The target is a putative amidase domain-containing protein from Lentilactobacillus.

Target sequence: MDKNQRREVQYERKHYKHYDKKYPNFSGTFARGDCTNWASQDRLHAAGGMTSRDKHARKHFGSGNRISTKHSKWYCRHAKSTLFGLRKHWNYSTSWTTVKGFYKYWAGTKHRPHFVTSSFRRVMAHVRVGDVIQLHSKKDGWHHTVTVSKVAKHMVYYTSHNKNRLFAPLTKIKSLTGLAKTNKIRVIEMGI

Starting minibinder: MVEVRVNGNPFLNNPYPTLEAAVRAVLRDSGDDDLPLEDQLALKPGESIDVEQEDGRVYRIRRR

Folding the sequences together gives this model.
Amino acid sequence: MDKNQRREVQYERKHYKHYDKKYPNFSGTFARGDCTNWASQDRLHAAGGMTSRDKHARKHFGSGNRISTKHSKWYCRHAKSTLFGLRKHWNYSTSWTTVKGFYKYWAGTKHRPHFVTSSFRRVMAHVRVGDVIQLHSKKDGWHHTVTVSKVAKHMVYYTSHNKNRLFAPLTKIKSLTGLAKTNKIRVIEMGI
Amino acid sequence: MVEVRVNGNPFLNNPYPTLEAAVRAVLRDSGDDDLPLEDQLALKPGESIDVEQEDGRVYRIRRR
């Protein structure tokens, strides 16, 4: 594994179940959970920090509670205390926190190679450590984001939040049935 | 009760009885299906949040 892949795996071992307090915890939310927020943290720490463009987006974010749905922005930070020390808030883009936004940013704005398939065999033959996998079902559409953590001869392993998993075999994604069954998989080649 | 503004202009149907109703009103007005859900906003009474759109519009959702 190269330097960025080692950084990612170190971050995953540390934070797959002991969530990093520098970021929000969305585990209690019904519609989105924490899965994409986690993948964004994992990607950031694999790269050793934010790009110049991502730092610029953060600088334009003022005090107070603010969210951006712009596909050109990818950030998440703790907002400073508001006047009178009221509850602190998180400032973020939906590209950091949502399945759709992450795809729009990385595949669209950042032009990362990507593909959609129904074949687990094709996914396992193609992915590298640090790539991102998103899941589709008839019930929920594109609804889940996980990060590739290890590629072995006969198995690919992922790390995720919601559920909190470290080096889970990719075949575990097949556990749902019916309308909730994974029927499409999207790979985003993150190039870490 | 929840109040919504777009670029400083109040929505006609203010105030909304719930955060969910206010978020649905923003979805209808914006057409943006990638907006945060009400539970991700986590607004307590007295708090507000600004939501910036691709075209530069800014919605303010304020919980009374």
């Amino acid at each position: 594994m190269d330097k960025n892949q080692r950084r990612e795996v170190q971050y995953e071992r540390k934070h797959y179940k002991h969530y990093d307090k520098k970021y929000p915890n969305f585990s209690g939310t019904f519609a989105r959970g924490d899965c994409t927020n986690w993948a964004s943290q994992d990607r950031l720490h694999a790269a050793g920090g934010m790009t110049s463009r991502d730092k610029h987006a953060r600088k334009h974010f003022g005090s107070g509670n603010r969210i951006s749905t712009k596909h050109s922005k990818w950030y998440c930070r703790h907002a400073k205390s508001t006047l009178f020390g009221l509850r602190k808030h998180w400032n973020y883009s939906t590209s950091w926190t949502t399945v759709k936004g992450f795809y729009k940013y990385w595949a669209g704005t950042k032009h990362r190679p990507h593909f959609v398939t129904s074949s687990f065999r094709r996914v396992m033959a193609h992915v590298r450590v640090g790539d991102v996998i998103q899941l589709h079902s008839k019930k929920d559409g594109w609804h889940h984001t996980v990060t590739v953590s290890k590629v072995a001869k006969h198995m690919v392993y992922y790390t995720s939040h919601n559920k909190n998993r470290l080096f889970a075999p990719l075949t575990k994604i097949k556990s749902l049935t019916g309308l909730a069954k994974t029927n499409k998989i999207r790979v985003i080649e993150m190039g870490i | 009760m929840v109040e919504v503004r777009v670029n400083g202009n109040p929505f006609l149907n203010n105030p909304y009885p719930t955060l969910e109703a206010a978020v649905r009103a923003v979805l209808r007005d914006s057409g943006d299906d990638d907006l945060p859900l009400e539970d991700q906003l986590a607004l307590k009474p007295g708090e507000s949040i600004d939501v910036e759109q691709e075209d530069g519009r800014v919605y303010r959702i304020r919980r009374r």

All structures and binding changes here come from computer prediction, with nothing measured at the bench.

The first mutant, E52→K, is predicted to be deleterious. In the parent sequence, E52 sits on the binder's second strand, pairs its backbone with target I67 and T69, and forms a salt bridge with target K70. Lysine would put like charges together, which may be why the mutant cannot be placed reliably on the target.

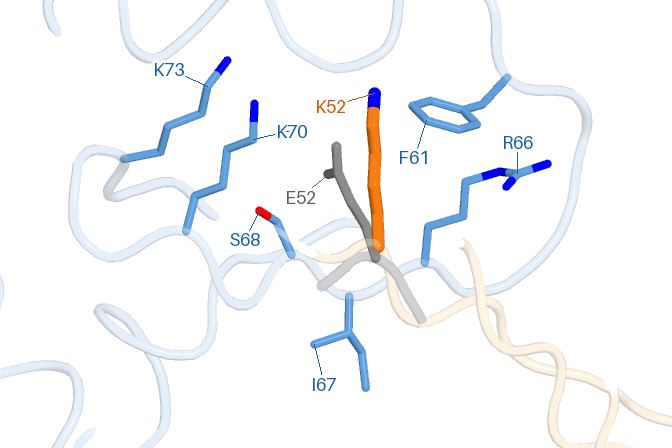
E52→K with the old side chain in gray, the new one in orange, and target residues including S68, K70 and K73 in blue. Dashes in these pictures mark polar contacts in a single prediction; the description keeps to bonds found in a majority of the models.

The double mutant L35→K, E54→A ranks worse than the parent sequence. Both are loop positions: the L35 backbone hydrogen-bonds to target R32, and E54 rests against target K70. Adding a positive charge near an arginine and removing an acid near a lysine could each hurt, but the modelled complex is uncertain and neither swap is tested alone.

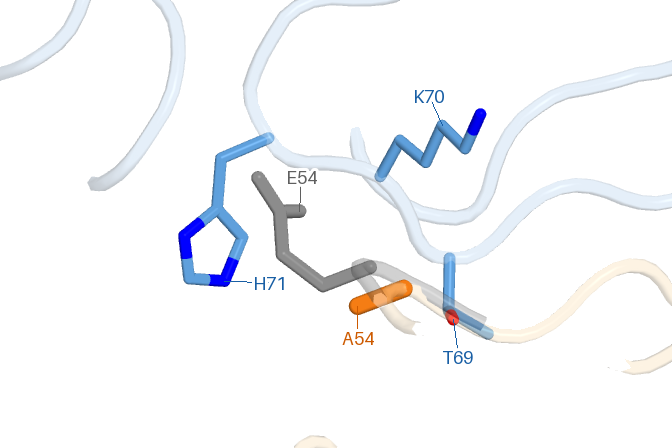
E54→A beside target T69, K70 and H71.

With V51→E, predicted affinity decreases sharply. This second-strand valine only grazes target I67 and T69, and the mutant has no dependable binding mode, so contacts do not explain the size of the drop. Valine favors strands, and a charged replacement may unsettle the one that pairs with the target.

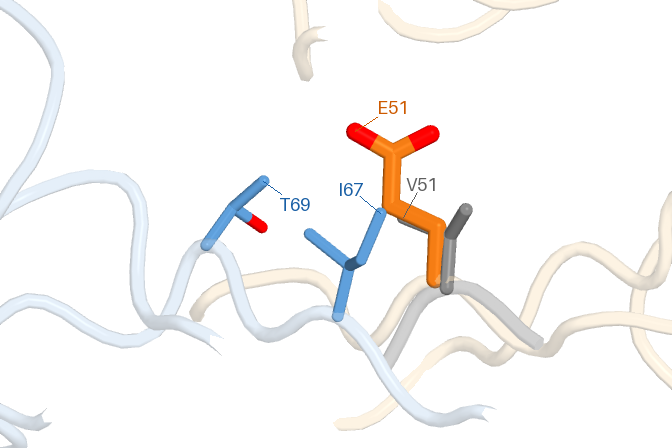
V51→E near target I67 and T69.

V58→G, on the third strand, underperforms in silico. The valine makes only marginal contact with target R66, and the mutant's position on the target is unresolved. Glycine removes the side chain and frees the backbone, so the cost may lie in the binder's own sheet.

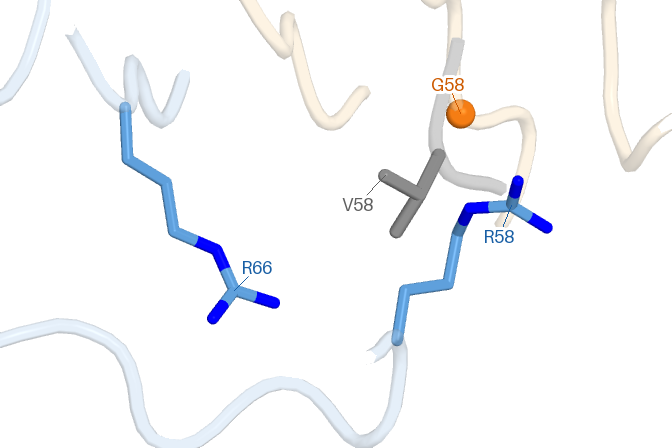
Binder V58→G with target R58 and R66.

The loop swap D39→P gives a far better predicted binder. Where aspartate hardly reaches target T29, proline lies against the ring of target F26, and the binder shifts its position. Binder L35 now meets target I67, while binder P36 gains a backbone hydrogen bond to target Y92 and contact with T98. Binder D32 loses its hydrogen bond to target T69, and binder D34 its contact with target K100. Proline plausibly offers both a nonpolar face for the aromatic ring and a stiffer loop. This mutant becomes the parent sequence.

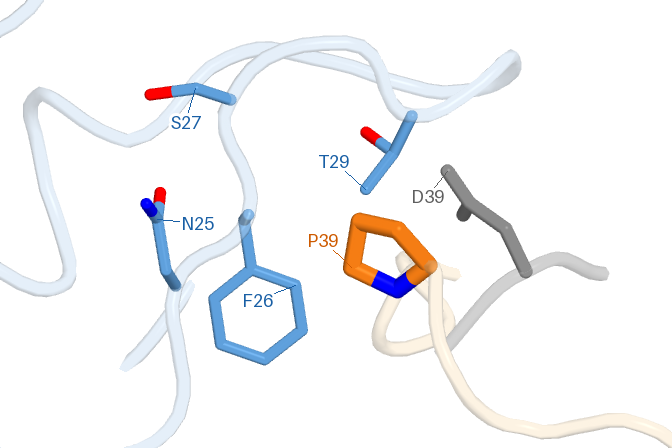
D39→P near target F26 and T29, with the old binder overlaid on the new pose.

Combining D33→F with I49→M decreases predicted affinity. Loop residue D33 gives up its salt bridge with target K100, and the phenylalanine makes a backbone hydrogen bond to target R32 instead. On the second strand, methionine only brushes target I67, which isoleucine leans against, and binder L35 also leaves I67. New contacts, including a salt bridge from binder D34 to target R32, apparently do not compensate. Either swap could be responsible.

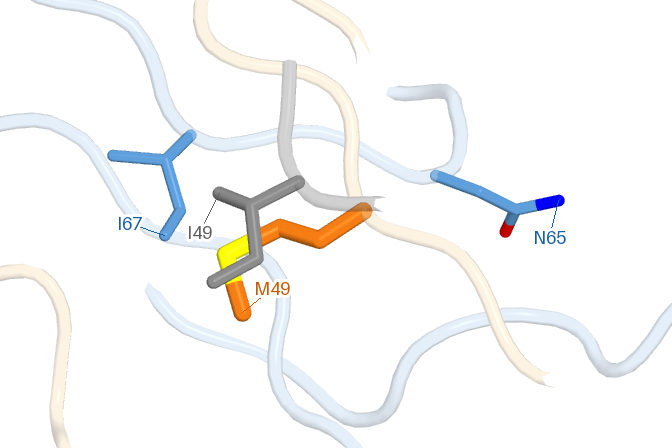
I49→M beside target N65 and I67.

D32→N is predicted to be neutral. Acid and amide alike make only glancing contact with target T69, suggesting that the charge at this loop position matters little. The parent sequence is kept.

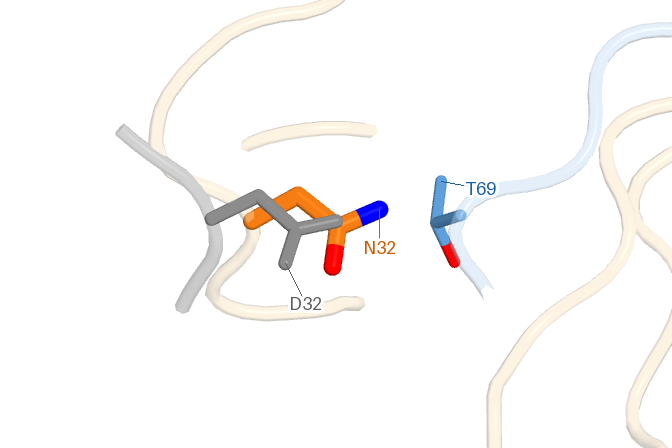
D32→N near target T69.

The mutant carrying D32→Q and Q53→E ranks about level with the parent sequence. Position 32 stays at the fringe of target T69. On the second strand, glutamate turns a faint contact with T69 into a closer one with a hydrogen bond, yet the pair brings no net gain and neither swap is retained.

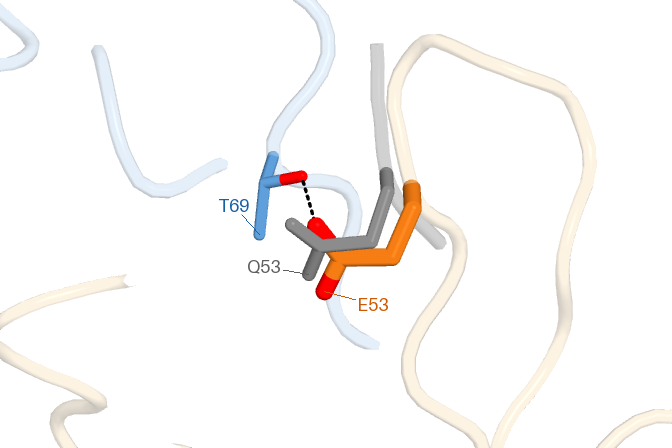
Q53→E next to target T69.

E52→L makes a poorer predicted binder. Leucine preserves the backbone pairing with target I67 and T69, but loses the glutamate's hydrogen bond to target S68 and its salt bridges with K70 and K73. This polar, positively charged patch seems to need an acidic side chain in addition to the paired strand.

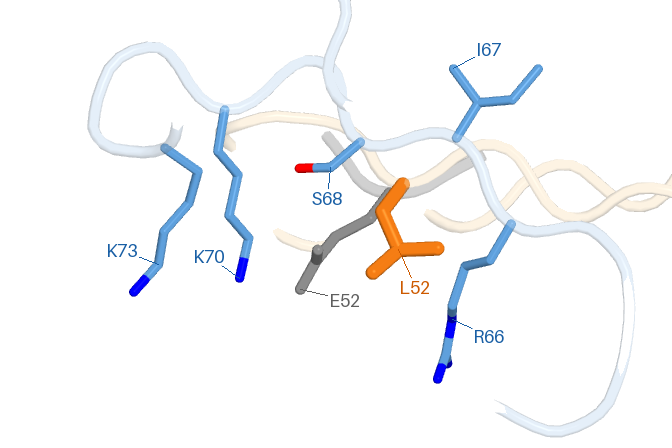
E52→L among target I67, S68, K70 and K73.

In the binder's loop, L37→P is predicted to be deleterious. Leucine lightly touches target F26, F30, I67 and Y92, whereas proline settles against F26, A31 and T97. Binder D34 also gains contacts with target T98 and K100, while binder E52 sits less snugly against target S68. These changes, mostly gains, do not explain the result, though proline may strain the backbone here.

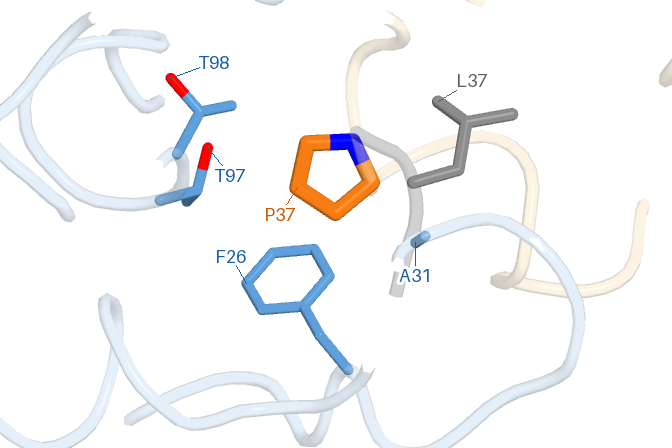
L37→P near target F26, A31, T97 and T98, with the old binder superimposed on the new pose.

The Q53→D mutant ranks worse. Both side chains stay at the edge of target T69 and K70, and binder D32 regains its hydrogen bond to T69, so no lost contact accounts for the decline. Aspartate is a poorer strand former than glutamine or glutamate, which could be why it fares badly where glutamate, alongside D32→Q, is tolerated.

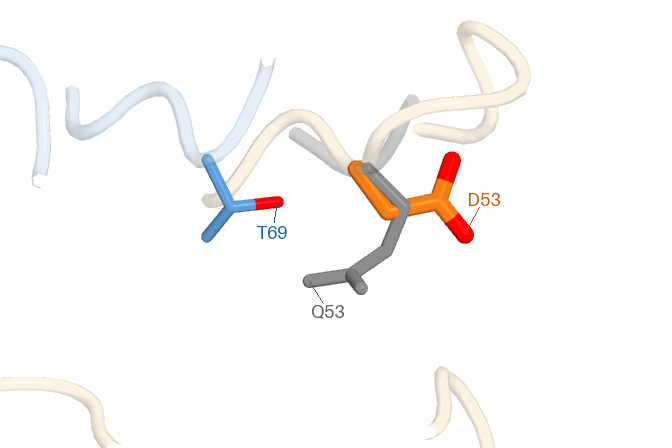
Q53→D beside target T69.

E52→K, now made in the parent sequence containing P39, again underperforms in silico. The backbone pairing survives and lysine reaches target N65, but the salt bridges with target K70 and K73 give way to a positive charge close to K70. Binder D33 also loses its bridge to target K100. Together with the leucine mutant, this points to the value of negative charge at position 52.

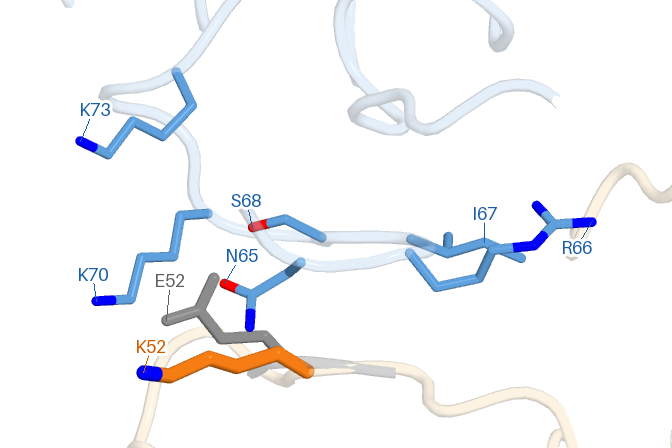
E52→K with target N65, S68, K70 and K73.

Predicted affinity increases when A42→T and S48→K are made together. In the loop, threonine keeps alanine's backbone hydrogen bond to target R87. On the second strand, serine skims target N65, while lysine has no persistent partner. Threonine does bring a hydroxyl near R87, but the contacts offer no clear explanation and neither swap can be credited alone. Both enter the parent sequence.

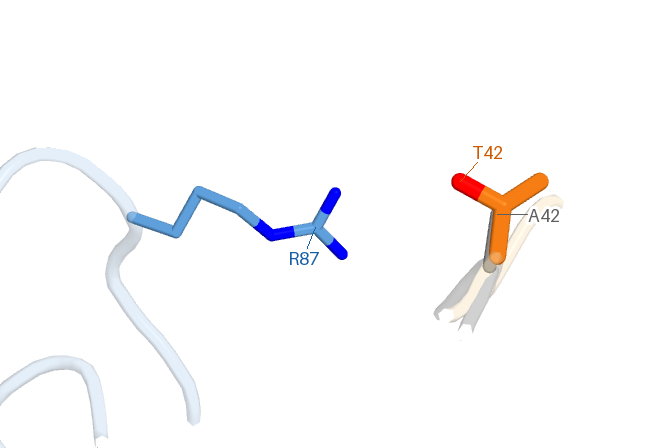
A42→T next to target R87.

K48→I with D50→E yields a poorer predicted binder. Position 48 remains without a lasting target contact. Glutamate at 50 keeps the backbone pairing with target I67 and adds a salt bridge to target R66, but binder L35 comes away from I67 and binder K44 from target R87. The longer acid may disturb the wider fit, or isoleucine may suit position 48 poorly. Neither swap is kept.

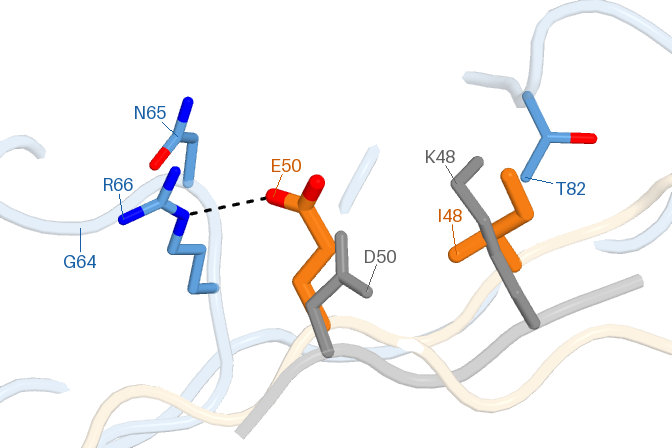
D50→E and K48→I near target G64, N65, R66 and T82.

The charge reversal E38→R is predicted to be beneficial. Glutamate at this loop position lies against target P24 and W90, and arginine keeps both while extending to F26. Its long chain and flat, positive tip are likely a better match for these aromatic rings. Binder P36 trades contact with target F26 for T94, and binder E20 and D34 draw away from target F30 and T98, respectively. R38 joins the parent sequence.

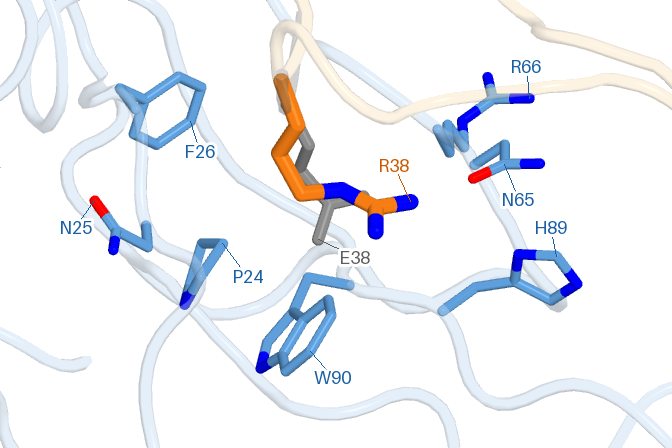
E38→R among target P24, F26 and W90.

P39→T ranks far worse than the parent sequence. Proline nestles against target F26, G28 and T29, whereas threonine scarcely reaches T29 and F30. The loss spreads along the loop: binder L35, P36 and R38 lose contact with target I67, T97 and P24, respectively, although binder D33 and D34 gain hydrogen bonds. Since both aspartate and threonine fall well short, proline probably helps to seat the whole loop.

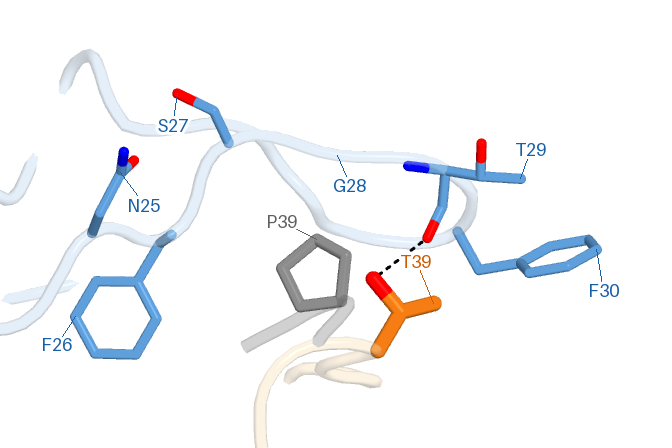
P39→T beside target F26, G28, T29 and F30.

The best design overall carries E38→R, D39→P, A42→T and S48→K. It outperforms the starting binder in silico by a wide margin, and its interface is predicted with confidence.

Final sequence: MVEVRVNGNPFLNNPYPTLEAAVRAVLRDSGDDDLPLRPQLTLKPGEKIDVEQEDGRVYRIRRR

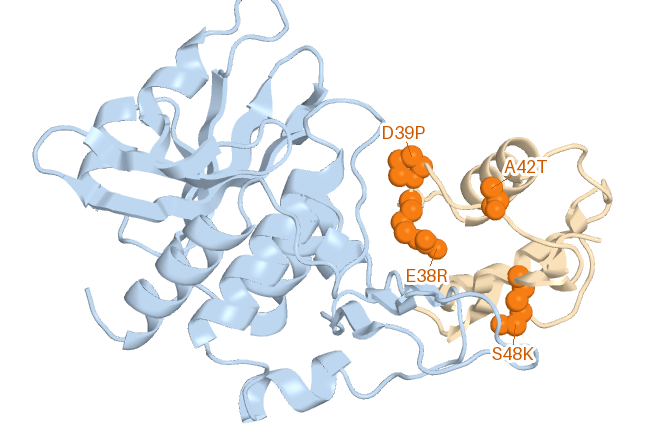
The final complex, with the target in pale blue, the binder in pale orange and the side chains that differ from the start as orange spheres.

Against this target, the predictions favor a binder that combines a well-seated loop with a paired strand. In the loop, they favor proline at 39 against target F26, G28 and T29, and arginine at 38 across target P24, F26 and W90. Nonpolar L35 and P36 support these by covering target I67 and the threonines at 94, 97 and 98, while acidic D33 pairs with target K100. On the strand, binder positions 50 and 52 make backbone hydrogen bonds with target N65, I67 and T69, and glutamate is preferred at 52, facing target K70 and K73. Binder D50 bridges to target R66, and binder T42 and E47 engage target R87, although the benefit of T42 is seen only together with K48.

The predictions argue against lysine or leucine at 52, aspartate or threonine at 39, and proline at 37. They also disfavor swaps likely to weaken the binder's strands even where target contact is slight, such as glutamate at 51, aspartate at 53 and glycine at 58.